# An antibody against an OmpR/PhoB-type domain, question by question

A tyrosine stands on a helix of our target, offering a partner both an aromatic ring and a hydroxyl group. Around it lie small alanines, several charged side chains and stretches of accessible backbone. The target is an OmpR/PhoB-type domain-containing protein from Saccharothrix, possibly a single domain of it, and the binder is an antibody Fv.

Target sequence: MWRNGAVIELKLSPENHTVTTPDGARARLTPAEFRVLAYLLANRGRVLTVEEITTATGVRCIRSAVSKLRYKLGPARLLIHGVYGIGYLLREHV

Starting design: VH: QVQLVESGGGVVQPGGSLRLSCAASGFTFSNYVMHWVRQVPGKGLEWVAIIGTGESLKYYADSVQGRFTISRDNSKKTLFLRMNSLRAEDTAVYYCAKLSRLHWGLDYWGQGTLVTVSS VL: DIQMTQSPSTLSASVGDRVTITCRASQGIDDLLAWYQQKPGKAPKLLIYKASSLQSGVPSRFSGSGSGTEFTLTITSLQPEDFATYYCQQGLLKLTFGQGTKVEIK

Computed backbone of the complex, before any changes:
Amino acid sequence: MWRNGAVIELKLSPENHTVTTPDGARARLTPAEFRVLAYLLANRGRVLTVEEITTATGVRCIRSAVSKLRYKLGPARLLIHGVYGIGYLLREHV
Amino acid sequence: QVQLVESGGGVVQPGGSLRLSCAASGFTFSNYVMHWVRQVPGKGLEWVAIIGTGESLKYYADSVQGRFTISRDNSKKTLFLRMNSLRAEDTAVYYCAKLSRLHWGLDYWGQGTLVTVSS
Amino acid sequence: DIQMTQSPSTLSASVGDRVTITCRASQGIDDLLAWYQQKPGKAPKLLIYKASSLQSGVPSRFSGSGSGTEFTLTITSLQPEDFATYYCQQGLLKLTFGQGTKVEIK
């Protein structure tokens, strides 16, 4: 169980396109999901527009990719914050 | 104008340590993912490390994992590479490079700083 | 890990020639490939990103194509300033460069 206010570490494995949450749970990502999560994680703490994410990742349907990421992340899905009318932010804590 | 200026290179004995710095100007440093890339003189490019816009994302080439540490100070607009347990094969020109926010290309590079590991 | 193999390693050409350099990935990488130019004593310069998109300020005689595992960089009318070494690069977090292709004066 993660403590409120603590930085939630996500570990990406580029070799097999997986993400590991602090509780040790692992999920396999599609190439599109991996690109989007990698970009969000690399820019953690910064609000990213849908246009910026699309351009950087080549993923055309960012909303769909984020929806699938949120499902696969389980409790860690709360780290992906939707900023209404703008895009997304990967938070450091929930 | 975007500028990246590496410093801290020099001659060091095997097993020694060195810290490289990369001073950034002409862009909002804290918004950009940064890389270190090295090149043995007369040879090809070898990627070394990546750091995200903060300290939460870091990855290393297998050849340097456990010996090198990438870090950044966003308030000083400076990227660092601390190199420990240096080996002869670490002799190279070390470049810092900026990742484009619009794509995954390294769109600006510094001039490089030479590290020579010799006994 | 993904291997990047460039061919040829060295290419001799004359001003005005059409030059083609190829890069092969050991696994599919979609269009996530960049091309760089490096002149002696200088840092690399980005030419092409996402396999075929031309970086700002790069002359239109440079073009890139390919997806998946096979990629090409083409210079349609080689100029004196184009004699250099060219590298392909793949990766999002961990990067891999090809070994380089040196384009020399014939």

Every structure and outcome here is computed, and none has been confirmed by experiment. Binder residues carry HC or LC for the heavy or light chain, while residues without a prefix belong to the target. Numbering runs sequentially along each chain and follows no antibody scheme.

Our tyrosine is Y39, and CDR-H3 lies against it. CDR-H2 meets the target around A42, and the light chain reaches R35, T55 and the loop holding P14 and E15. Each mutant is made from and compared with the reference, meaning the best design so far.

## CDR-H3 and CDR-L1

Q: Is the mutant with HC L102→M and HC W104→F a weaker or stronger partner for the target?

A: Far weaker, the prediction says. In the starting design, HC L102 rests against T55, while HC W104 lies on A38 and Y39 and hydrogen bonds to the backbone of A56. The mutant cannot be placed reliably on the target, so we have no new contacts to read. This pair alone cannot tell us which substitution is responsible, and neither is kept.

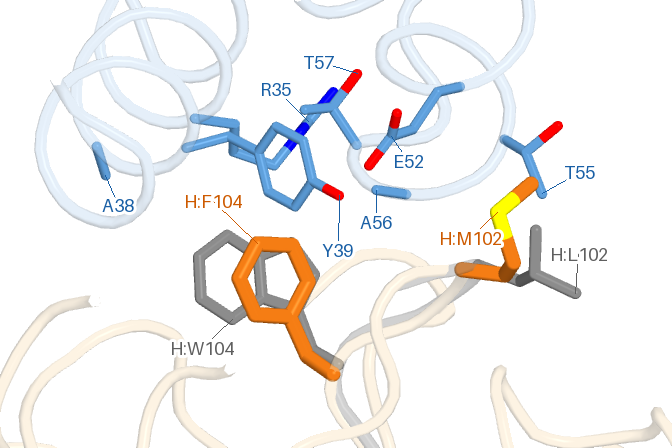
HC L102→M and HC W104→F near A38, Y39, T55 and A56, with old side chains in gray, new ones in orange and target residues in blue. Dashes in these pictures mark polar contacts in a single prediction; the text follows the consensus of the predictions, so the two can differ.

Q: Can you tell me if HC L99→K with LC D30→E compromises binding?

A: Yes, predicted binding is severely compromised. HC L99 has no lasting contact with the target, whereas LC D30 forms a salt bridge with R35. No dependable binding geometry emerges for the mutant. The lysine's charge might disturb CDR-H3, or the longer glutamate might fit R35 poorly, but we cannot separate the two. The reference stands.

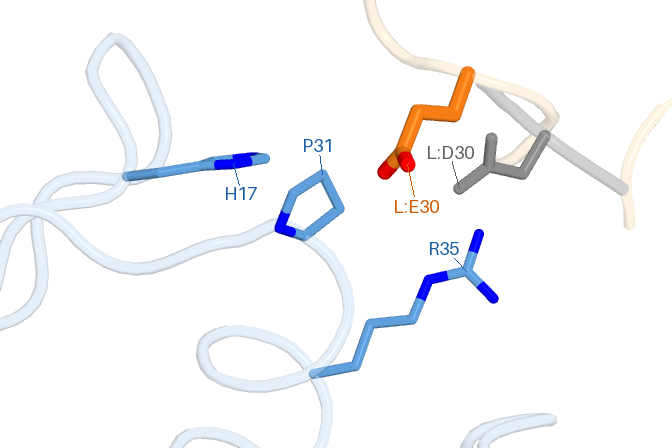
LC D30→E beside H17, P31 and R35.

Q: Would the antibody bind better or worse after HC H103→D?

A: Far worse, by prediction. HC H103 only grazes A56, yet with aspartate there the complex has no trustworthy arrangement. So faint a contact does not explain the loss, though a new negative charge could alter the loop's shape. We keep the histidine.

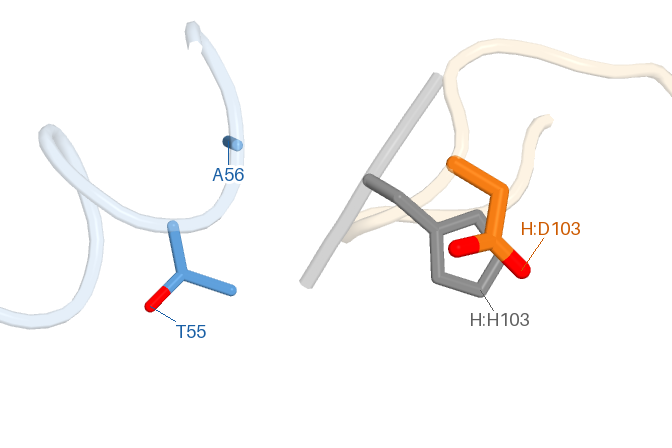
HC H103→D beside T55 and A56.

Q: Does the antibody bind the target better with HC W104→F alone?

A: No, it is expected to bind far worse, and again its position on the target is uncertain. Phenylalanine is still aromatic, but it offers A38 and Y39 a smaller ring and lacks the indole NH that can bond to the A56 backbone. This substitution is enough to produce a loss like the first mutant's, and the tryptophan stays.

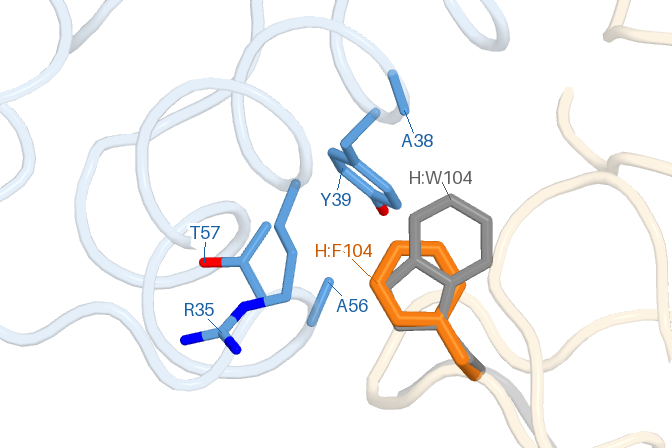
HC W104→F among R35, A38, Y39, A56 and T57.

Q: Is HC S100→G together with HC L102→M harmful or helpful?

A: Helpful, as modelled, and this mutant becomes the reference. Where HC L102 touched only T55, HC M102 lies along both E52 and T55, and its backbone hydrogen bonds to Y39 and to the backbone of A56. HC R101 gives up its own backbone bond to Y39. Farther away, HC T53 gains a bond to the R44 backbone, and HC Y59 meets P14.

HC position 100 makes no steady target contact before or after. Perhaps glycine lets the loop settle while the flexible methionine follows the helix surface, but the credit belongs to the pair.

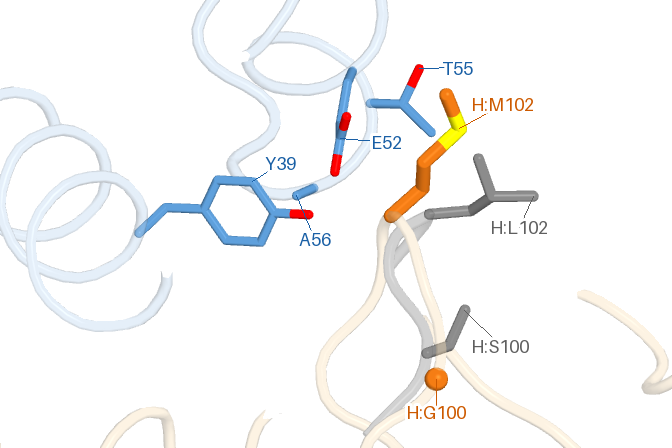
HC S100→G and HC L102→M with Y39, E52, T55 and A56.

Q: What is your verdict on HC M102→I with LC D30→Q: a help, a hindrance, or neither?

A: A hindrance to predicted binding. HC I102 keeps the T55 contact but loses E52 and the backbone bonds to Y39 and A56. The Y39 bond returns to HC R101, and HC T53 lets go of R44. Meanwhile, neutral LC Q30 makes a hydrogen bond to R35 in place of the salt bridge. Isoleucine's branching near the backbone, the missing charge or both could be the cause, and neither substitution goes forward.

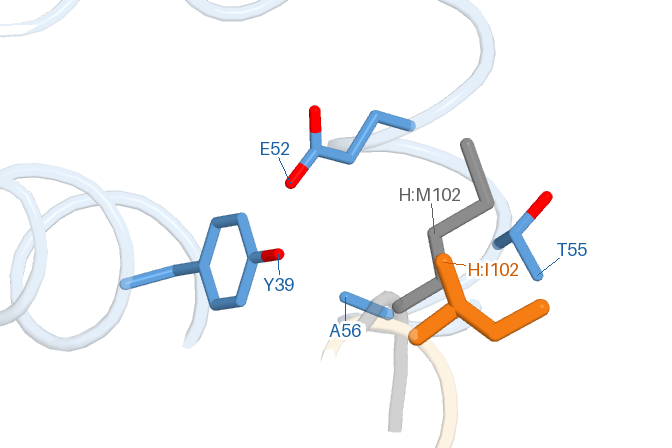
HC M102→I with Y39, E52, T55 and A56.

## CDR-H2 and the base of CDR-H3

Q: Do HC T53→N and HC Y59→H together make a weaker or stronger partner?

A: Apparently neither, since computed binding is about the same. Like the threonine, HC N53 bonds to the backbones of A42 and R44 and leans on N43. HC H59 preserves the bond to the L12 backbone and the contact with P14, though it no longer nestles against L12.

Elsewhere, HC S56 gains a hydrogen bond to R44, LC D1 is no longer close to the like charge of E15, and LC L92 leaves F34. These gains and losses may balance, and the reference is unchanged.

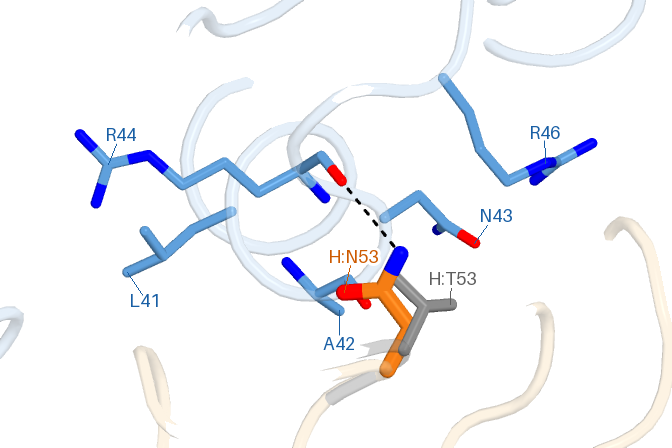
HC T53→N near L41, A42, N43, R44 and R46.

Q: Can you tell me whether HC G105→S compromises binding?

A: No, binding is predicted to stay much as it is. Neither residue holds a contact with the target, and although HC Y59 slips off P14, the small added side chain seems tolerated. With nothing gained, the glycine remains.

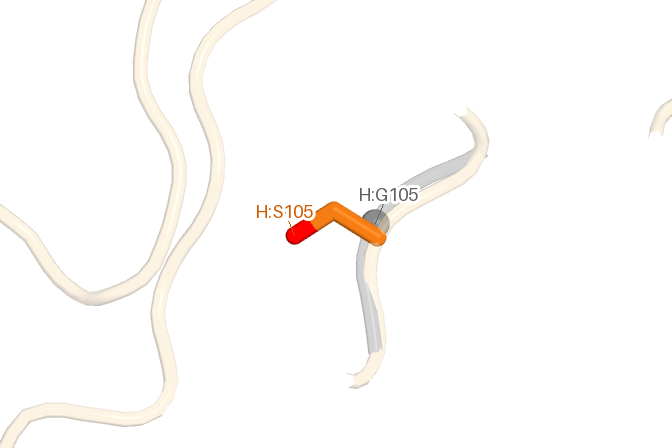
HC G105→S, with no target residue near enough to be drawn.

Q: Would binding be better or worse after HC G54→K?

A: Better, according to the prediction, and we have a new reference. The glycine had no consistent partner, whereas HC K54 reaches R44 and E92. HC S56 also gains a hydrogen bond to R44, while LC L32 loses touch with R35. Lysine's long chain plausibly extends the interface over these loop residues. Its charge may suit E92, but the modelled contact is packing, with no salt bridge.

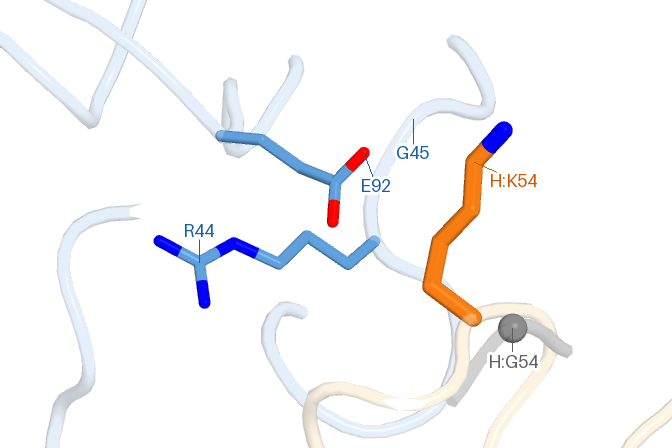
HC G54→K beside R44, G45 and E92.

## Large side chains of the heavy chain

Q: Does the antibody bind better with HC R101→K?

A: No, modelled binding is worse, so the arginine stays. HC R101 forms a salt bridge with E52 despite sitting near the positive R46. HC K101 keeps that unfavorable neighbor and loses the bridge, suggesting that arginine's reach and broad guanidinium group matter as well as its charge. In addition, HC K54 loses R44 and E92, and HC S56 trades its R44 hydrogen bond for one to the L41 backbone, resting against both residues.

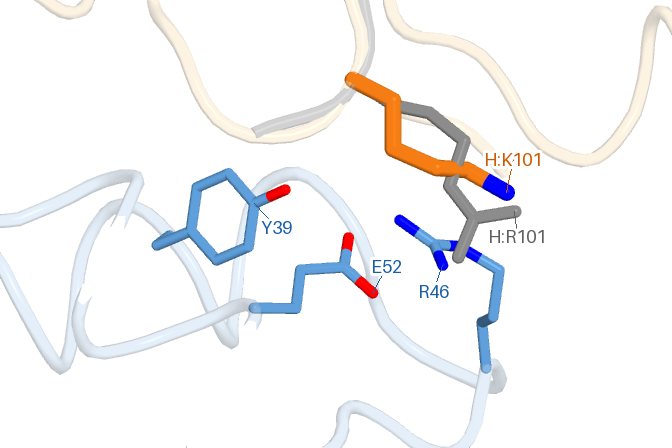
HC R101→K with Y39, R46 and E52.

Q: Is HC Y59→R harmful or helpful?

A: Neither, as computed, and the reference holds. HC Y59 sits against L12 and P14 and bonds to the L12 backbone. HC R59 turns up somewhere else, in a salt bridge with E52 and close to R46, because the antibody docks differently. The tie therefore says little about how arginine would fit beside L12 and P14.

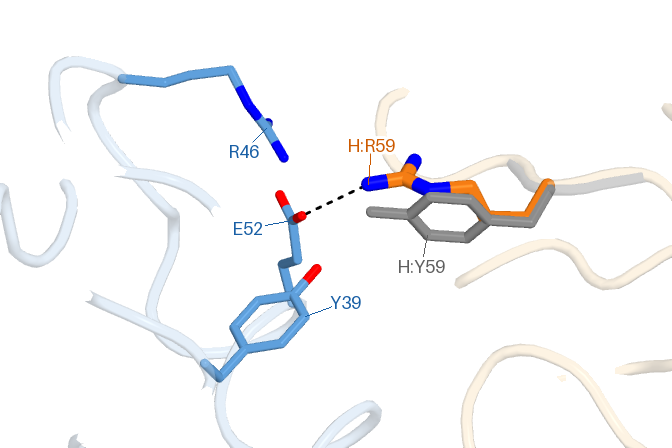
HC Y59→R near Y39, R46 and E52, with the old binder laid onto the new pose.

Q: How would you judge HC W104→V: a help, a hindrance, or neither?

A: A hindrance in the prediction, and it is not kept. Valine merely brushes A56, giving up tryptophan's hydrogen bond there and its cover of A38 and Y39. HC M102 loses its bond to Y39, LC L92 leaves F34 and LC L93 leaves P14. New contacts of HC N31 with R46, LC L32 with T57 and LC K50 with T55 apparently do not compensate.

Both replacements for HC W104 point to a need for the indole, although the contacts do not explain why phenylalanine causes the larger drop from its own reference.

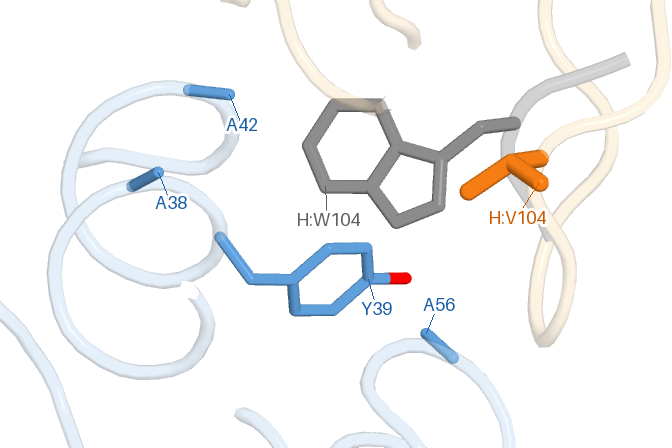
HC W104→V among A38, Y39, A42 and A56.

Q: Is the HC Y59→F mutant a weaker or stronger partner?

A: Stronger, as predicted, and it becomes the reference. Removing the hydroxyl removes the hydrogen bond to the L12 backbone, while the ring stays against L12 and P14. A polar group must shed water to enter an interface, and here its bond may not repay that cost. That reading also fits histidine, which kept the bond in a double mutant that gained nothing. Arginine, in its different pose, does not test it.

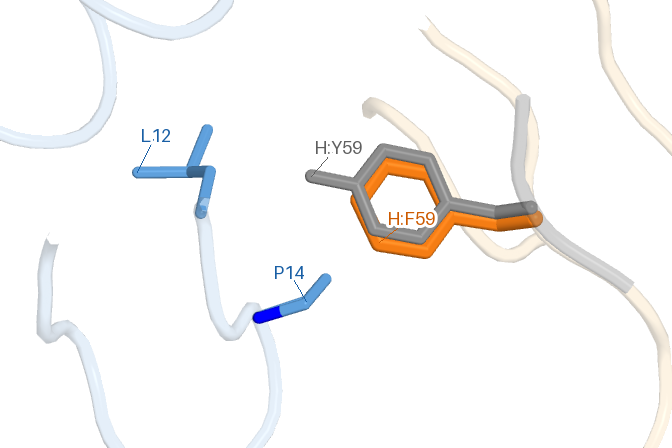
HC Y59→F beside L12 and P14.

## Charged residues of the light chain

Q: Can you tell me if LC D30→A compromises binding?

A: Yes, computed binding falls sharply, and we retain the aspartate. Alanine loses the salt bridge with R35 and finds no stable contact in its place. HC W104 also comes off A38, LC L92 comes off F34, and HC S56 switches its hydrogen bond from R44 to the L41 backbone. Unlike the glutamate and glutamine mutants, this one isolates LC position 30, and it suggests that the bridge helps seat the neighboring side chains.

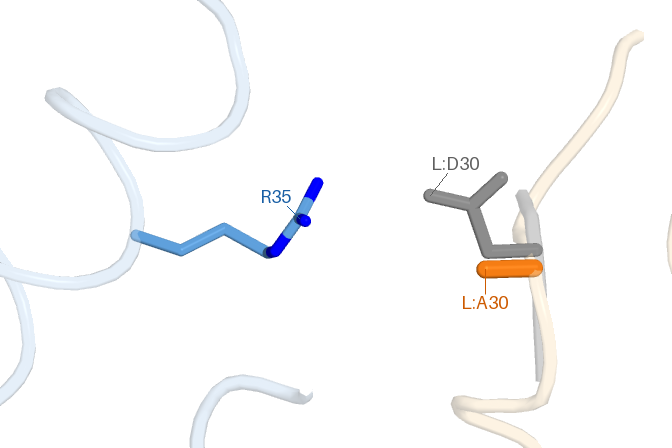
LC D30→A beside R35.

Q: Would the antibody bind better or worse after LC K50→L?

A: Worse, in the modelled complex, so the lysine remains. LC K50 donates a hydrogen bond to the T55 backbone, whereas leucine's side chain has no donor and only skims T55. HC S56 again moves its bond from R44 to L41. Losing the polar contact with T55 is the simplest likely explanation.

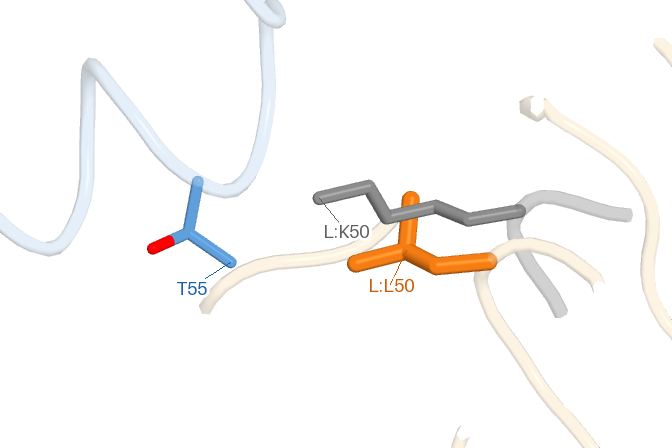
LC K50→L beside T55.

## The whole interface

The best design overall carries HC G54→K, HC Y59→F, HC S100→G and HC L102→M, with the light chain unchanged. It is predicted to bind far better than the starting design, and its interface is modelled with confidence.

Final design: VH: QVQLVESGGGVVQPGGSLRLSCAASGFTFSNYVMHWVRQVPGKGLEWVAIIGTKESLKFYADSVQGRFTISRDNSKKTLFLRMNSLRAEDTAVYYCAKLGRMHWGLDYWGQGTLVTVSS VL: DIQMTQSPSTLSASVGDRVTITCRASQGIDDLLAWYQQKPGKAPKLLIYKASSLQSGVPSRFSGSGSGTEFTLTITSLQPEDFATYYCQQGLLKLTFGQGTKVEIK

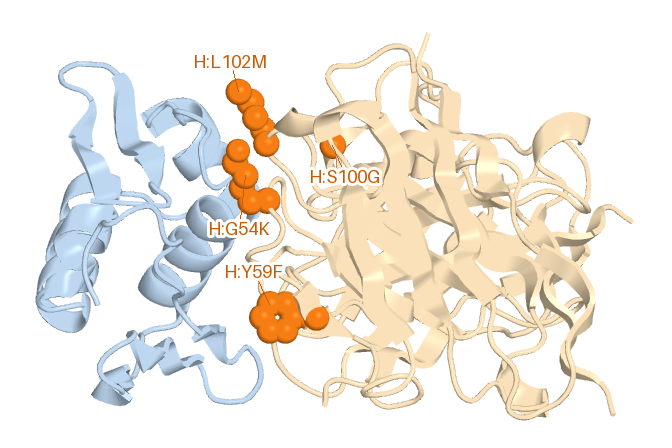
The whole final complex, with the target in pale blue, the binder in pale orange and the side chains that differ from the start as orange spheres.

What, then, does this target want? At the center, the predictions favor tryptophan at HC 104, covering A38 and Y39 and bonding to the A56 backbone. Beside it they favor a flexible methionine at HC 102 along E52 and T55, in combination with glycine at HC 100. They also favor well-placed opposite charges, with aspartate at LC 30 for R35 and arginine at HC 101 for E52.

Toward the edges, they favor a nonpolar ring at HC 59 against L12 and P14, a long lysine at HC 54 reaching R44 and E92, and a hydrogen bond donor at LC 50 for the T55 backbone. Threonine or asparagine appears to serve at HC 53. LC L92, LC L93 and LC K94 add nonpolar contacts and a salt bridge with E15, though no mutant tests them.

The predictions argue against shrinking HC W104, removing the charge at LC 30, making LC 50 nonpolar or placing aspartate at HC 103. They also warn against assuming that a similar side chain will do: here lysine does not stand in for HC R101, nor phenylalanine for HC W104.